Client: The target is dUTP diphosphatase from Bacillota.

Target sequence: MDKLEEVFRMQEALNREIDSLRHLEGIGREEWLQRLTLATLSELAEMLDGVNFKWWKNPKDVDEDYVKEEIVDLFHFFVSMALRSGMDAQELFSRYVRKNQENFDRQHGKSRKPGYDVHEMEGET

Starting binder: NDEEEEAALMAAVAFIIAKLIKSFRKLYKKKAEGSDEELKEEYKEQLEEYIEEAKKTFRKYFKNIFDSDDDEEFEKAWEKVMELV

In silico complex, binder last:
């Protein structure tokens, strides 16, 4: 089992345990995403304690271990969002690959050229 | 200047939090329609809990952005958030 599949499996198990212990099985996707969005915003506030986000002031010392722990916490929330929205590891990976290719294409601009063969008759952007 | 940048960032946070509360309230208003009295009371409590968590979140940003633990100024800022809701 690759590491992304393991992360999703572990998070799903945790979510199921919490749902059972707290009787949350009735909460739907839309509500979960709103709850998790607020939790993520709260965790981003914790991240601000660890970084020099005020570019207009003198920097303070950065605790790199603290920042890494907050990144892992944020990752937990993103994996939970993926699961609550109905994605598994394979779907997240497939969507990531597609988005990554789109981002590479933007960095190279519109380098596709309009052709004149049969397939071009549909038009290209 | 520092004060203008901090105020702008805090205003952006206030707007985001107000939007989250409005969205959650709309969801729970829909769930309450057609529900019995006991279930309506449960939904009201869940909405109040969400707002309380949002207030705690807002306080974290207030402290981080303004470096302040001033309860009176915080409550004034929170009142502005709720006016947006």

Consultant: All structures and binding effects here are computed, and only experiments could confirm them.

Client: What do L20Q and K60R do to the binder in the first trial?

Consultant: Predicted binding is weaker, so the starting design remains the reference. Binder L20 rests against target T37 and L38, which glutamine hardly reaches. R60 preserves lysine's hydrogen bond to target S42 and salt bridge to E46, so lost hydrophobic packing seems the likelier cost.

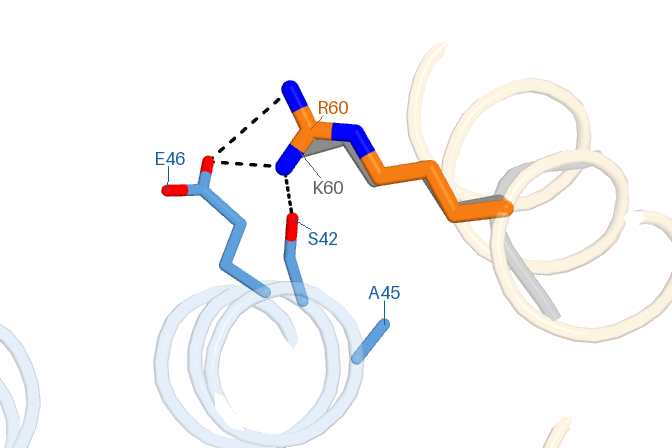
K60R beside target S42, A45 and E46, with the old side chain gray, the new one orange and target residues blue. Throughout, dashed lines are the polar contacts of just the one model drawn; the text follows the consensus of the predictions, so the two can differ.

Client: What about L27N with A54D?

Consultant: Predicted affinity falls. Binder L27 lies against target E30 and E31, whereas asparagine only grazes them. D54 still meets target L38, but puts a charge against a hydrophobic side chain. Either could hurt, and binder F24 also loses its backbone hydrogen bond to target Q34.

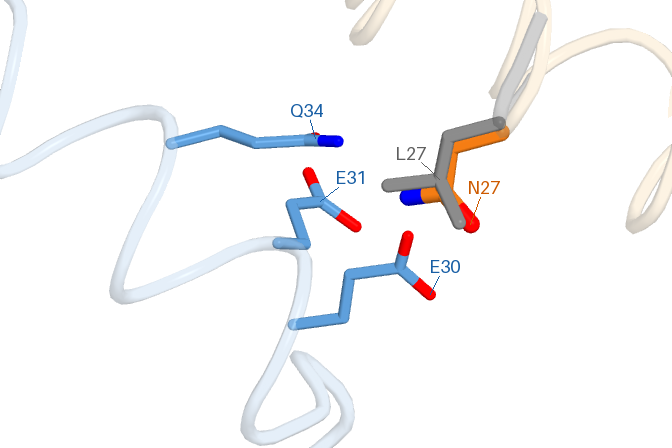
L27N with target E30, E31 and Q34.

Client: And F24N with Y50F?

Consultant: The predicted effect is neutral, and the reference stays. N24 gives up the ring's packing on target E31 and Q34, though it hydrogen-bonds to Q34. F50 loses tyrosine's bond to the target Q34 backbone but still covers Q34 and L38, suggesting that the hydroxyl is dispensable.

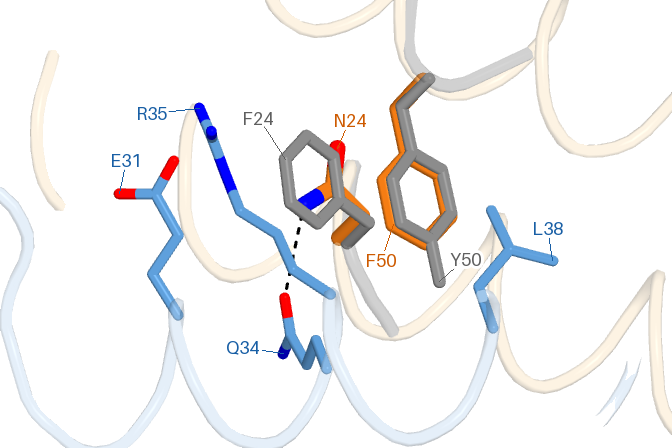
Y50F and F24N with target E31, Q34, R35 and L38.

Client: How does the trial of E6K and S23R go?

Consultant: The calculation disfavors it. Reversing the charge at binder position 6 trades salt bridges to target K54 and K57 for contact with W56, while binder D2 and E5 shift from target W56 to W55. R23 loses serine's hydrogen bond to target Q34. The lost polar pairings plausibly outweigh the gains.

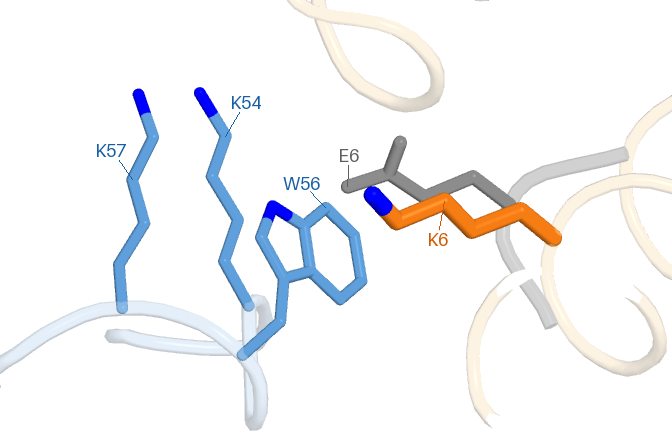
E6K with target K54, W56 and K57.

Client: What happens with F24Y and Y50R?

Consultant: Predicted binding is about the same, so neither is kept. Y24 retains only the packing against target Q34. R50 gives up tyrosine's contacts with target Q34 and L38 and brings a positive charge near R35. That looks costly, but binder K30 gains a salt bridge to target E30, which may compensate.

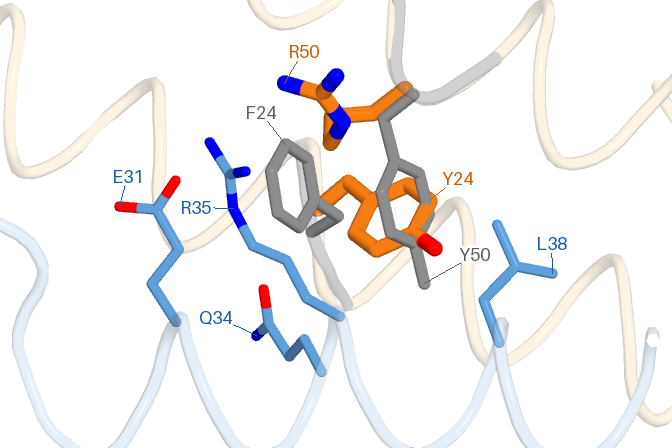
F24Y and Y50R with target E31, Q34, R35 and L38.

Client: And F24L together with D67E?

Consultant: Predicted affinity holds level, leaving the reference in place. L24 still touches target Q34, without phenylalanine's other contacts. In the binder's loop, E67 makes the same salt bridge to target K54 as aspartate, so either acid appears to serve.

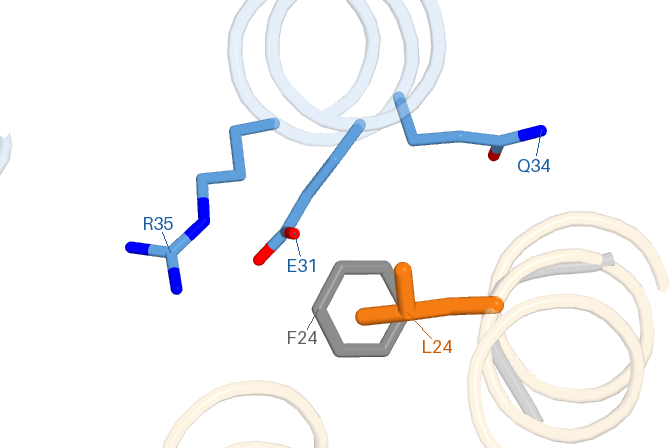
F24L with target E31, Q34 and R35.

Client: What comes of K30R and Q46R?

Consultant: The modelled interaction gets stronger, and both enter the reference. Binder K30 has no steady partner and Q46 only brushes the target. Now R30 forms a salt bridge with target E30, and R46 replaces binder K31 as the partner of target E31. Long, basic side chains seem to suit this acidic patch, even though R46 also approaches the target's positive R35.

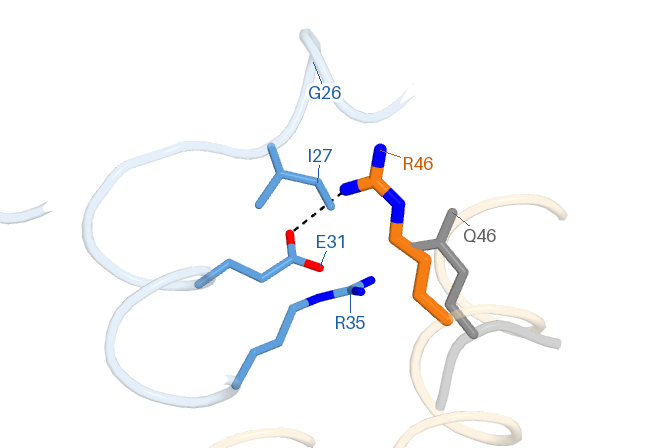
Q46R with target G26, I27, E31 and R35.

Client: The next trial combines L20I, L27M, Y50K and E53Y. What is the result?

Consultant: The predicted effect is negative. I20 contacts target L38 instead of T37, M27 adds target Q34, and Y53 settles against target L38 and S42. K50, however, loses tyrosine's hold on target Q34 and L38 and sits near the like charge of R35. That may contribute, but the earlier trial with arginine there is neutral, and four substitutions leave the cause open.

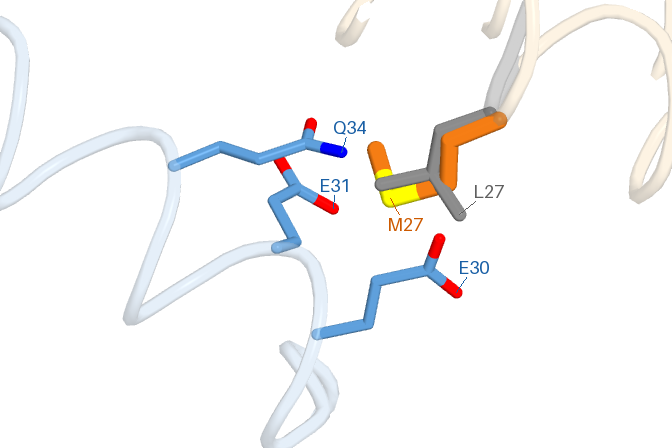
L27M with target E30, E31 and Q34.

Client: How about E5I and T57V?

Consultant: Predicted binding is essentially unchanged, and neither is adopted. Valine resembles threonine in shape and meets the same target residues, L38, L41 and S42. I5 keeps contact with target W56 but not W55, while binder E6 and D67 lose their salt bridges to target K54.

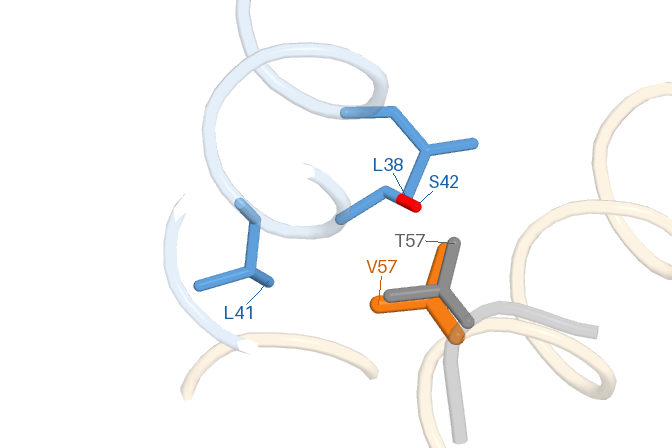
T57V with target L38, L41 and S42.

Client: What does F24N do alongside Y61W?

Consultant: The calculation shows no clear preference, so the reference stands. The larger W61 adds packing on target L44 and keeps the hydrogen bond to the L41 backbone, but loses the one to A45. N24 again bonds to target Q34, while binder S23 stops doing so. Gains and losses may cancel.

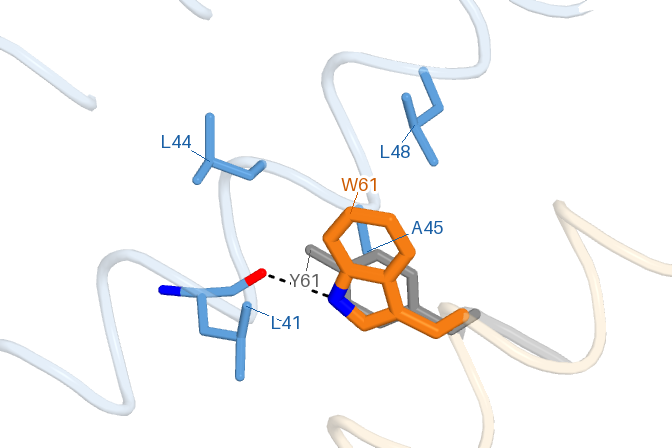
Y61W with target L41, L44, A45 and L48.

Client: And I17L with R46T?

Consultant: Predicted affinity stays about where it is, and the reference keeps I17 and R46. Leucine touches target L41 just as isoleucine does. T46 loses the salt bridge to target E31, but binder K31 resumes that pairing, and the like charge near target R35 is gone. R46 thus appears replaceable.

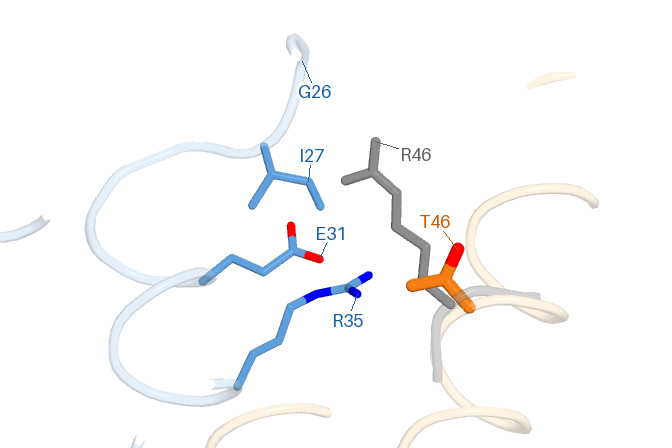
R46T with target G26, I27, E31 and R35.

Client: What is the effect of D2E and K19A?

Consultant: The modelled interaction is much the same, so neither carries forward. E2 stays against target W56, exchanging aspartate's hydrogen bond there for a salt bridge to K57. Binder position 19 has no lasting target contact as either lysine or alanine.

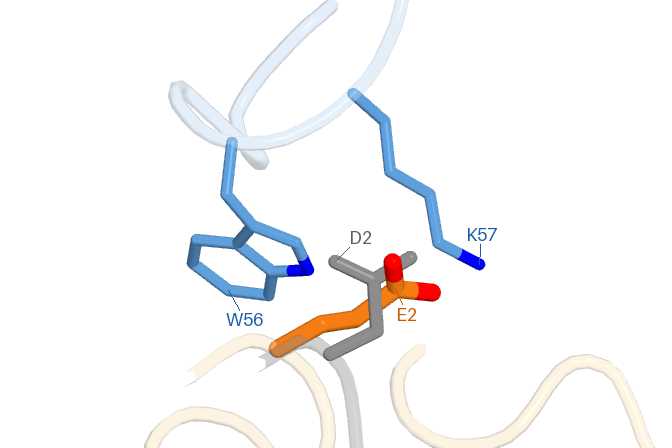
D2E with target W56 and K57.

Client: How do R46I and Y50N fare?

Consultant: Predicted binding is weaker. I46 cannot form the salt bridge to target E31, and the small N50 scarcely reaches target L38, where tyrosine spans Q34, R35 and L38. Binder S23 and F24 also lose hydrogen bonds to target Q34. Since threonine is tolerated at 46, position 50 is the stronger suspect.

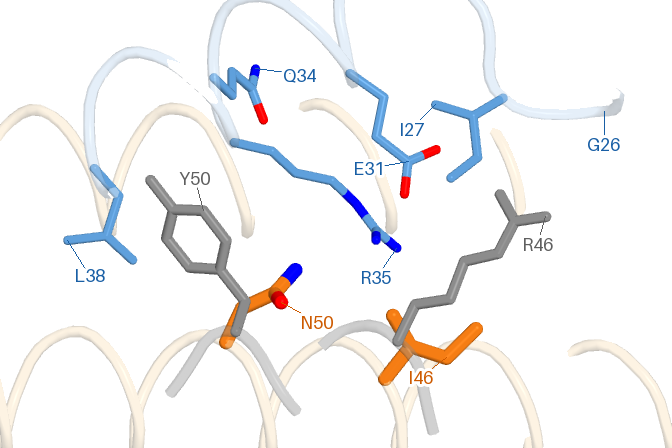
Y50N and R46I with target G26, I27, E31, Q34, R35 and L38.

Client: What about a trial of D2E, Y50F, T57V and N64L?

Consultant: Predicted affinity rises, and all four join the reference. Binder N64 hydrogen-bonds to the target A45 backbone; leucine instead nestles among A45, L48, D49 and F53, and its own backbone bonds to target K54. E2 and F50 lose hydrogen bonds but still lie against target W56 and L38 respectively, and V57 keeps threonine's contacts. Those three appear in earlier neutral trials, so filling a largely hydrophobic patch with L64 is a plausible explanation, though no trial isolates it.

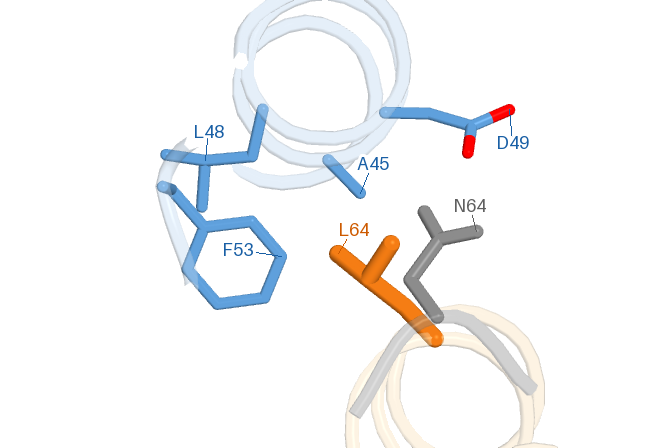
N64L with target A45, L48, D49 and F53.

Client: And F24Y with Y61R?

Consultant: The predicted effect is strongly negative. No reliable binding arrangement emerges, so the new contacts are unknown. In the reference, binder Y61 lies against target L41 and A45 and hydrogen-bonds to both backbones. F24Y is tolerated in an earlier pair, which suggests that a flexible, charged arginine is a poor replacement for the ring at 61.

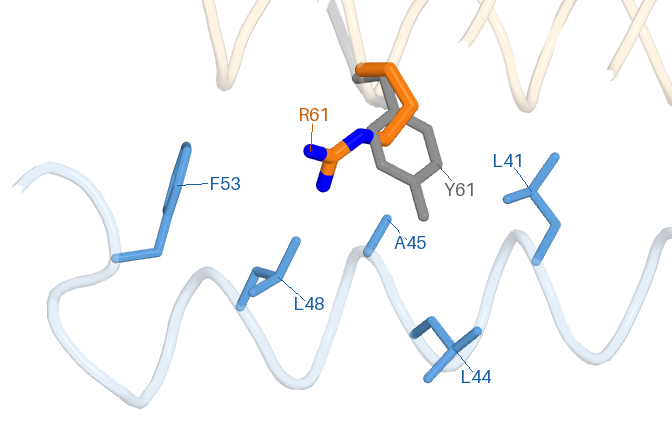
Y61R with target L41, L44, A45, L48 and F53.

Client: What do L20T and E53M give?

Consultant: The modelled interaction gets weaker. The shorter T20 loses leucine's packing against target T37 and L38, although M53 gains contact with L38. Every trial replacing binder L20 is disfavored, hinting that its size and shape matter, but each includes other substitutions.

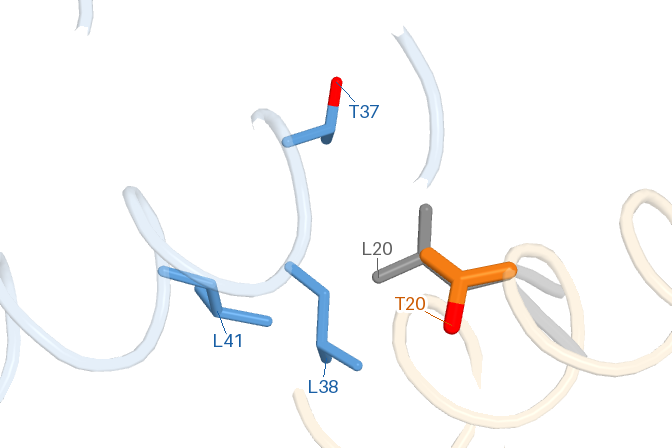
L20T with target T37, L38 and L41.

Client: How does L9F with Y28M turn out?

Consultant: The calculation favors this pair, which makes the new reference. Binder L9 touches target W56 in the previous reference, whereas F9 lies against L48 and F53, the patch that binder L64 also covers. M28 keeps tyrosine's packing on target E31 without its hydrogen bond. Fuller hydrophobic coverage may explain the gain, but the two effects cannot be separated.

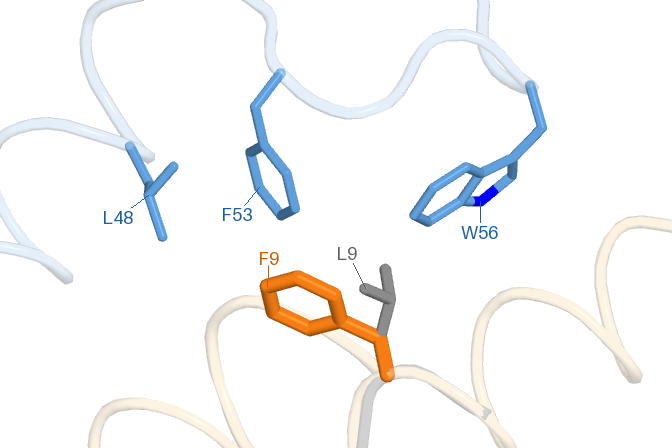
L9F with target L48, F53 and W56.

Client: And E6V with V57L?

Consultant: Predicted affinity falls, so both are set aside. V6 still touches target W56 but loses the salt bridge to K57. L57 meets target L38, L41 and S42 as valine does, yet binder I17 loses contact with target L41, and binder L20 with target L38. The extra bulk may displace these neighbours, and the missing charge may also matter.

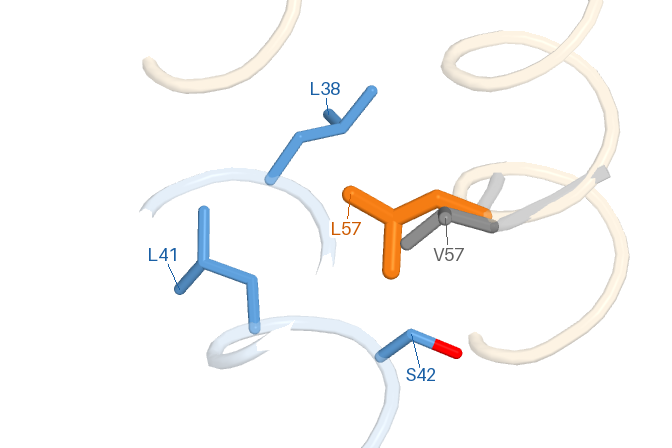
V57L with target L38, L41 and S42.

Client: Which design is best overall?

Consultant: It is the reference carrying D2E, L9F, Y28M, K30R, Q46R, Y50F, T57V and N64L. Its predicted binding is far stronger than that of the start, and its interface is modelled with confidence.

Final binder: NEEEEEAAFMAAVAFIIAKLIKSFRKLMKRKAEGSDEELKEEYKERLEEFIEEAKKVFRKYFKLIFDSDDDEEFEKAWEKVMELV

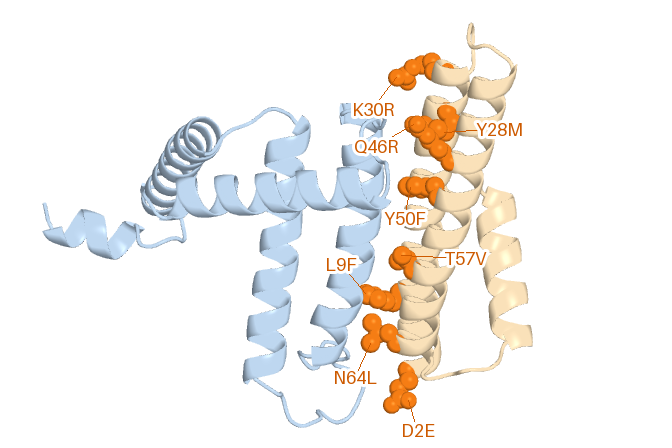
The final complex, with the target pale blue, the binder pale orange and side chains that differ from the start as orange spheres.

Client: What does this target want from a binder?

Consultant: The predictions favor a hydrophobic core with complementary charges at its ends. Binder I17, L20, F50, A54 and V57 cover target T37, L38 and L41, with leucine apparently preferred at 20 and compact valine or threonine at 57. An aromatic residue at binder position 61, tyrosine or tryptophan, suits target L41 and A45, while binder F9 and L64 cover target L48 and F53.

At one end, the favored designs pair basic residues, binder R30 and either R46 or K31, with target E30 and E31. At the other, acidic binder E6 faces target K57. Between them, binder S23 bonds to target Q34, and binder K60 to target S42 and E46. Binder position 24 accepts several side chains.

The calculation disfavors designs with polar residues at binder positions 20 or 27, aspartate at 54, asparagine or lysine at 50, arginine at 23, leucine at 57, no acid at 6 and, most sharply, arginine at 61. Because every trial combines substitutions, these preferences remain inferences.